# A minibinder against a LuxR family regulator

Target, a regulatory LuxR family protein from the Terrabacteria group, possibly a single domain: MVTLLQGRAVDPHLAADAWAEPEPLTDRERRVLRLAGDGLSNGEIAGELHLSEGTVRNYLSEAMSKVGAPNGVAAAYRKARDRGWL

Starting binder, 91 residues: SLNEIKAIAKTAFDLLKKVLSKKEIEILESFYKLIVKPDADAEDAQAFYYELFNMANDAAKRVSSPADKAIISEVRSLLTILKAMLRRELN

Backbone model:
Amino acid sequence: MVTLLQGRAVDPHLAADAWAEPEPLTDRERRVLRLAGDGLSNGEIAGELHLSEGTVRNYLSEAMSKVGAPNGVAAAYRKARDRGWL
Amino acid sequence: SLNEIKAIAKTAFDLLKKVLSKKEIEILESFYKLIVKPDADAEDAQAFYYELFNMANDAAKRVSSPADKAIISEVRSLLTILKAMLRRELN
């Protein structure tokens, strides 16, 4: 069965990947990804959350992995936002 | 369990202190205070895990004696166990 979603055709195998729930973002991962998508630098996020910049990078790396968006934080943010994971 | 996670994190922290500067110990201590709170959860423990991981990697770059290298190796072994436990607890 092909389901149209926002004007695009999706075959069942791609739809299964698009509809399958990936590993959920934890609350901290979600918050870090959201702040990055709002344009905060890692240093600004670190200050906001009382973390080191290295730890912010670790959270972003994990979020990107869970979202399945290896092309960067911006891509991960857009995918997570579009899927309602934020 | 969360209690086991916190215990392993404490052990790793105490070992790592042996190769850290006073300033680095103060920094890690400030993060450790967050996981000793009665209401600390697995998310708090994960944040501390990342702080330990990053600090251990920084320390590894500068240690030279066989004794200090052995400490780093032991800390890394504990952190590997801790990561696996946190993954199960959070997922």

The target's site combines helical residues, including Arg28, Thr55, Asn58, Tyr59 and Glu62, with loops around Thr26 and from His50 to Ser52. The binder lays helix 3 across it, flanked by helices 2 and 4. All structures and binding changes here are a computational model's predictions, not measurements. Each mutant is built on and compared with the template, the best binder so far.

## Helix 3 against the target's Thr55

Tyr50Leu replaces a binder ring that rests on the target's Thr55, Asn58 and Tyr59. The mutation is predicted to be very harmful. The model cannot place this binder reliably, perhaps because leucine lacks the broad face needed to span those residues.

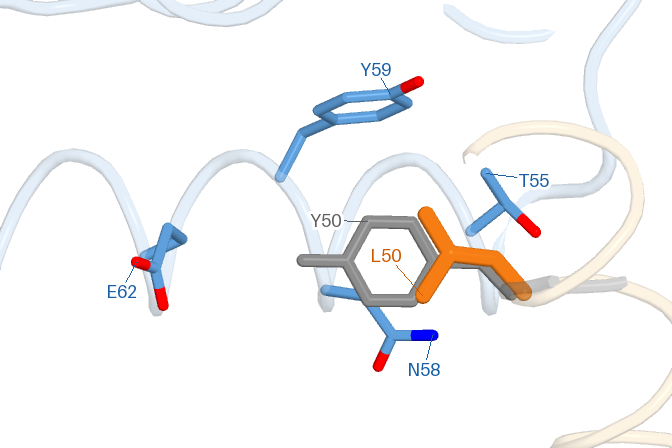
Tyr50Leu overlaid on the template's pose near target Thr55, Asn58, Tyr59 and Glu62, with the old side chain gray, the new orange and target residues blue. Dashes in these pictures mark polar contacts in a single prediction; a bond that most other predictions lack is treated as absent in the text.

Tyr50Val puts a small, branched side chain over the same patch. The predicted effect is strongly negative. Again no convincing pose emerges; valine probably covers too little surface, and it suits helices poorly.

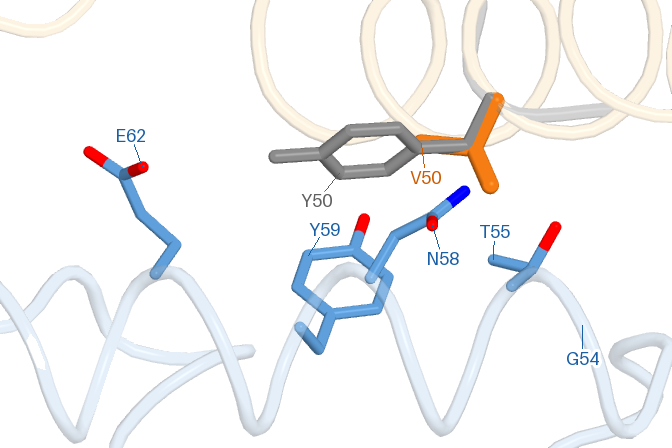
Tyr50Val overlaid on the template's pose, with target Gly54, Thr55, Asn58, Tyr59 and Glu62.

Glu51Pro removes a glutamate that hydrogen-bonds to the target's Thr55 and to both the backbone and side chain of Ser52. This mutant is far less likely to bind, by the model. Its position on the target is uncertain. Proline cannot make those bonds and may also distort helix 3.

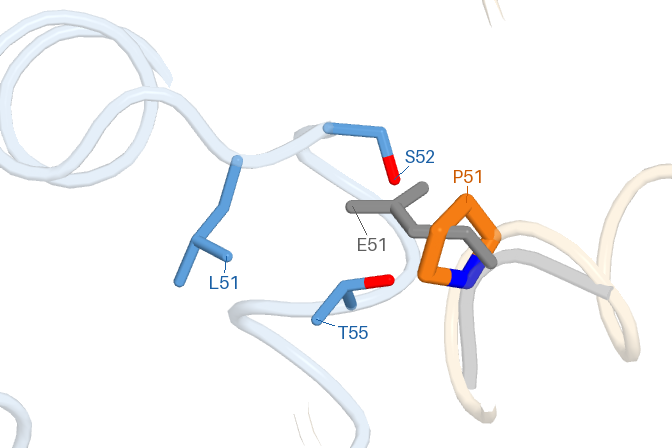
Glu51Pro overlaid on the template's pose, with target Leu51, Ser52 and Thr55.

## The His50 loop, Arg28 and the Tyr59 patch

Ile35His changes a helix 2 residue with no consistent target contact. The modelled interface improves, and this becomes the template. The binder's His35 hydrogen-bonds to the backbone of the target's His50, on which binder Leu34 now leans. A polar ring may suit this exposed loop better than branched isoleucine does.

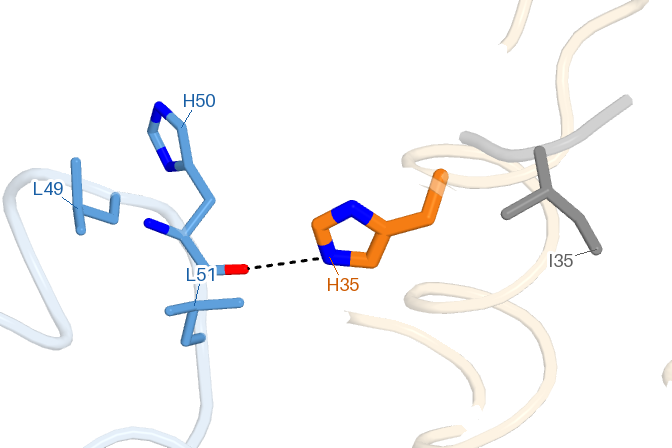
Ile35His with the old binder overlaid on the new pose, beside target Leu49, His50 and Leu51.

Asp44Gln neutralizes an aspartate that forms a salt bridge with the target's Arg28. The modelled interface deteriorates sharply. Glutamine finds no lasting partner, suggesting that polarity cannot substitute for negative charge here.

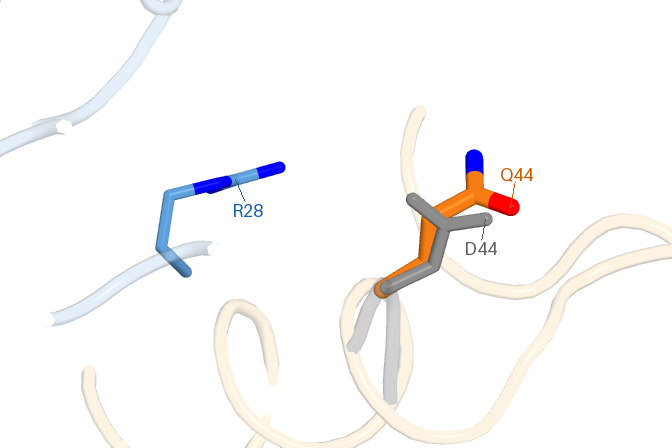
Asp44Gln beside target Arg28.

Tyr50Phe takes only the hydroxyl from the ring lying on the target's Thr55, Asn58 and Tyr59. The predicted effect is strongly negative. Phenylalanine packs against the same residues, so the contacts do not explain the loss, though the hydroxyl appears to matter.

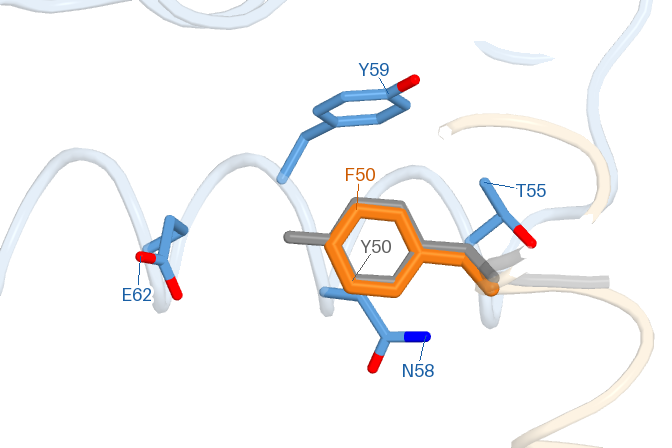
Tyr50Phe against target Thr55, Asn58, Tyr59 and Glu62.

Leu34Ser shortens the side chain leaning on the target's His50. By the model, the mutant is much less likely to bind. Serine makes no regular target contact, and losing a hydrophobic, helix-friendly residue could also loosen helix 2.

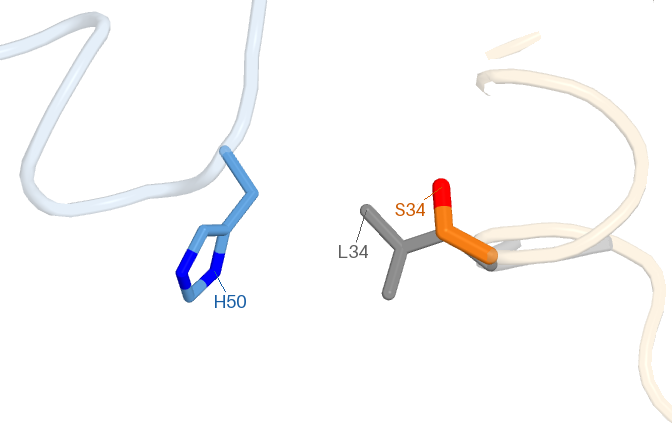
Leu34Ser beside target His50.

Tyr50Trp enlarges the ring on the target's Thr55, Asn58 and Tyr59, while Leu90Thr replaces a helix 4 residue resting on its Thr26. The pair is predicted to be harmful. Tryptophan keeps the ring's partners and adds target Glu62, but threonine only grazes Thr26. Binder Gln46 gains hydrogen bonds to target Thr26 and Glu29, binder Lys83 pairs with Glu62, and Leu34 leaves the target's His50. These new bonds do not make for a better design, and neither mutation can be blamed alone.

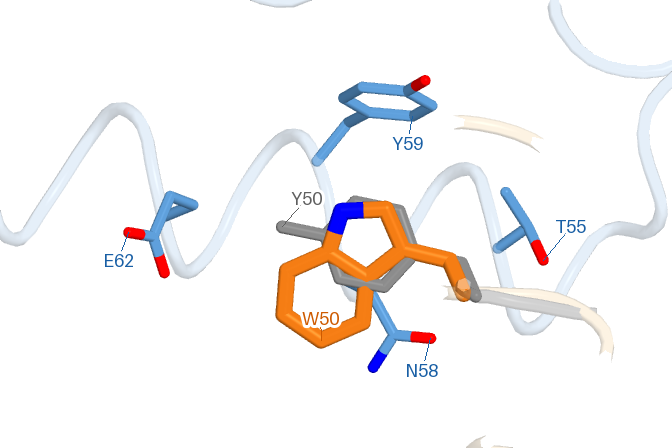
Tyr50Trp against target Thr55, Asn58, Tyr59 and Glu62.

## Helix 3 from the target's Arg28 to Ser52

Glu43Asp shortens an acid that packs against the target's Asp27 and Arg28 and hydrogen-bonds to their backbones. Alongside it, Ala47Gly trims a residue whose backbone bonds to target Tyr59. Their joint predicted effect is positive, and both enter the template. Asp43 keeps its contacts with Arg28 and stops pressing on Asp27, although the like charges remain close. Gly47 retains the backbone bond. Binder His35 settles against target Leu51, while Leu34 loses its packing on target His50. Less crowding between the acids may help, but the mutations' contributions cannot be separated.

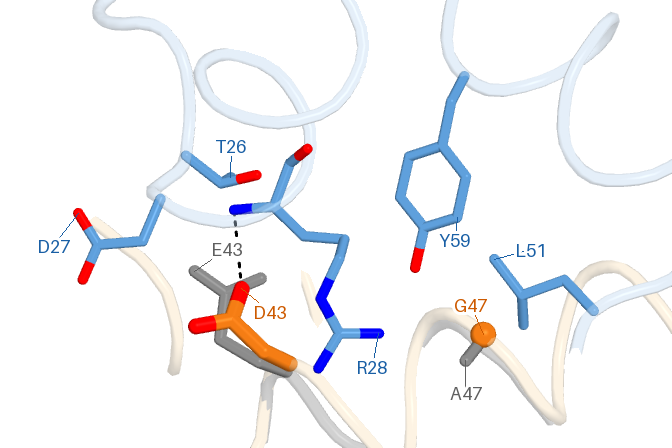
Glu43Asp and Ala47Gly, with target Thr26, Asp27, Arg28, Leu51 and Tyr59.

Gln46Lys puts a positive charge where glutamine packs against the target's Tyr59. It is predicted to be very harmful. Lysine forms a salt bridge with target Glu29, but gives up Tyr59 and approaches the target's Lys66. Binder Leu34 regains target His50, and Asp43 bonds to target Thr26. Repulsion and lost packing plausibly outweigh these gains.

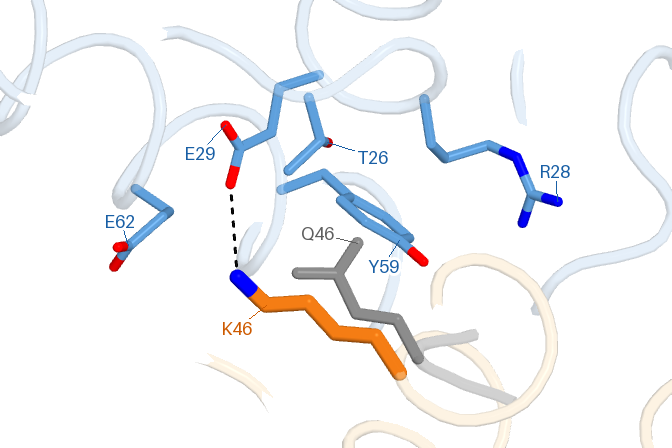
Gln46Lys among target Thr26, Arg28, Glu29, Tyr59 and Glu62.

Tyr50Asn swaps the ring covering the target's Thr55, Asn58 and Tyr59 for a short amide. The modelled interface deteriorates severely. With no dependable pose, a polar group without the ring seems no more adequate than the ring without its hydroxyl.

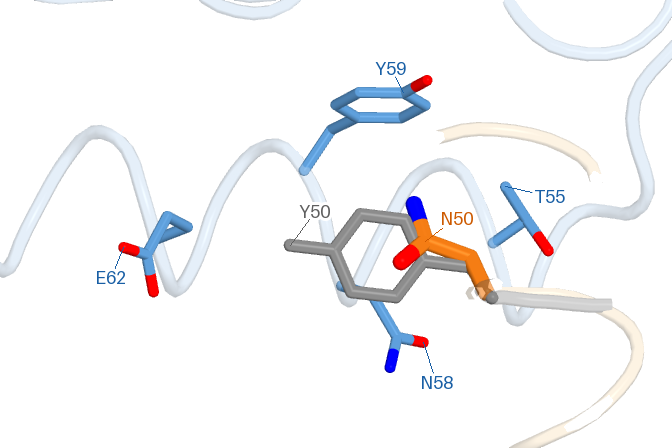
Tyr50Asn overlaid on the template's pose, with target Thr55, Asn58, Tyr59 and Glu62.

Glu51Gln neutralizes the acid bonded to the target's Ser52 and Thr55, and Phe53Leu alters a residue that just brushes its Asn58. This mutant is far less likely to bind, by the model. Its placement is uncertain. I suspect the lost carboxylate, a stronger hydrogen-bond acceptor than an amide, but Phe53Leu could contribute.

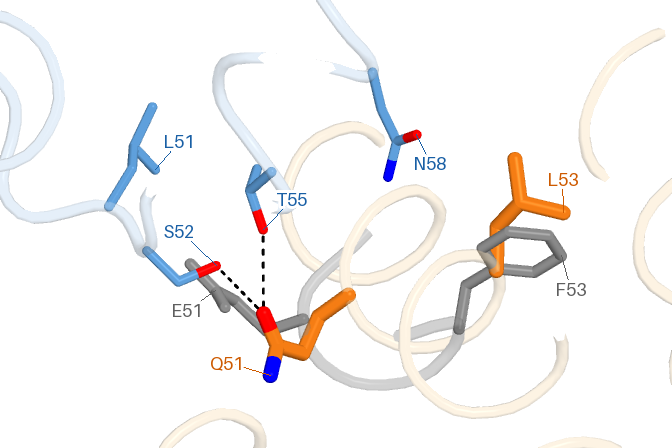
Glu51Gln and Phe53Leu, with target Leu51, Ser52, Thr55 and Asn58.

Leu34Ile changes a residue now only skimming the target's His50, while Glu51Met replaces the partner of its Ser52 and Thr55. Together they have a large negative predicted effect. The model finds no trustworthy arrangement. Methionine has glutamate's reach but little of its hydrogen-bonding ability, a plausible cause that this pair cannot isolate.

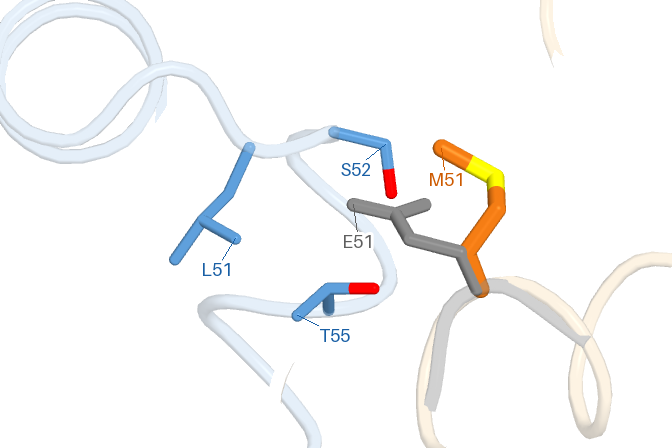
Glu51Met overlaid on the template's pose, with target Leu51, Ser52 and Thr55.

Gly47Asp adds a side chain where only the backbone bonds to the target's Tyr59. The mutation is predicted to be helpful and joins the template. Aspartate keeps that bond, adds another to Tyr59, packs against target Arg28 and Leu51, and forms a salt bridge with Arg28. Binder Leu34 returns to target His50, while His35 leaves target Leu51 and Asp43 loses its bond to the Arg28 backbone. The gain probably comes from filling a gap with a charge that complements the arginine.

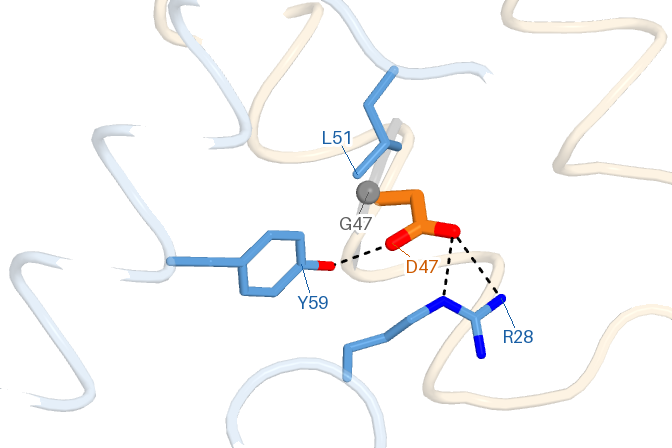
Gly47Asp among target Arg28, Leu51 and Tyr59.

## Along the target's His50 to Ser52 loop

Leu34Asn and Glu51Asn put short amides in place of the leucine on the target's His50 and the glutamate on its Ser52 and Thr55. The modelled interface deteriorates greatly. Asn34 has no persistent partner, and Asn51 bonds only to Thr55. Binder Phe31 loses target Leu51 and Ser52, and His35 loses its hydrogen bond, although Lys83 pairs with target Glu62. The binder appears to release the loop, through either mutation or both.

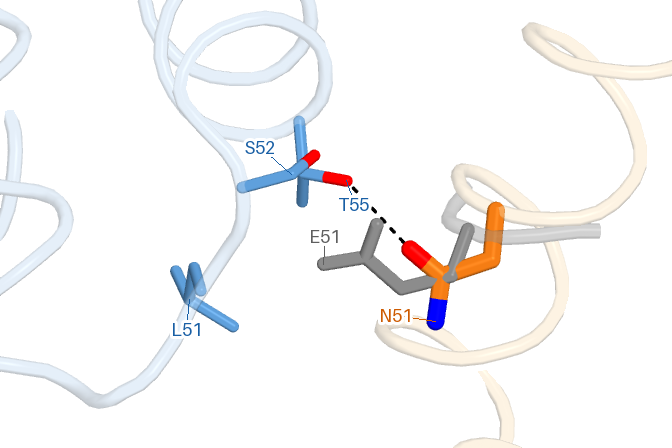
Glu51Asn beside target Leu51, Ser52 and Thr55.

His35Met removes the ring that hydrogen-bonds to the backbone of the target's His50. It is predicted to be harmless but no improvement, so the template keeps histidine. Methionine makes no sustained contact, and binder Leu34 slips off His50. Both contacts therefore seem dispensable here, and the earlier gain may owe something to removing isoleucine.

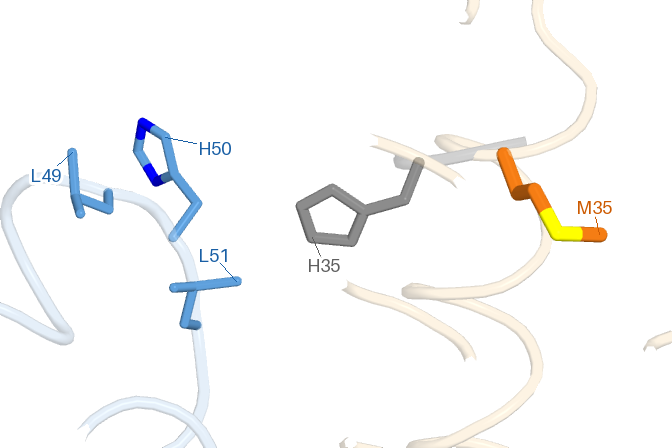
His35Met beside target Leu49, His50 and Leu51.

## The whole interface

The best design carries Ile35His, Glu43Asp and Ala47Asp, the last reached by way of glycine. Its interface is confidently predicted, and by the model it is far more likely to bind than the starting design.

Final binder: SLNEIKAIAKTAFDLLKKVLSKKEIEILESFYKLHVKPDADADDAQDFYYELFNMANDAAKRVSSPADKAIISEVRSLLTILKAMLRRELN

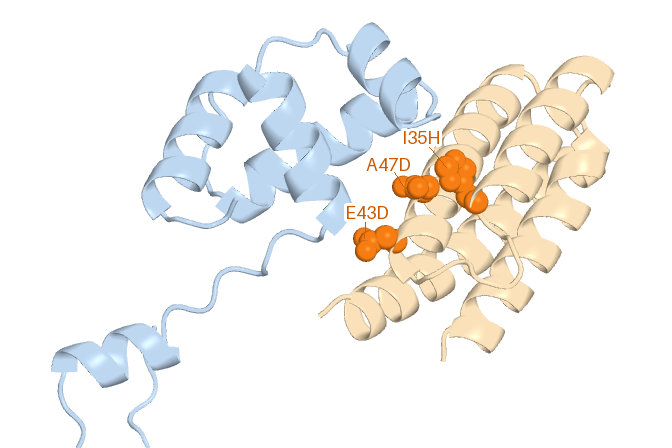
The final complex, with the target pale blue, the binder pale orange and side chains that differ from the start as orange spheres.

The predictions favor an interface carried by the binder's helix 3. Position 50 wants tyrosine, both ring and hydroxyl, over the target's Thr55, Asn58 and Tyr59. Position 51 appears to want glutamate for the target's Ser52 and Thr55, although only proline was tried there alone. Aspartates at 44 and 47 complement target Arg28, and neutral Gln46 suits target Tyr59. Aspartate at 43 belongs to the favored design, but was never introduced by itself.

At the edges, the predictions favor leucine at binder position 34 and accept histidine or methionine at 35. Binder Phe31, Asn54 and Arg87 also contact the target, but remain untested. The model argues against shrinking Tyr50, neutralizing Asp44, putting proline in the middle of helix 3, or placing lysine at 46, near the target's Lys66.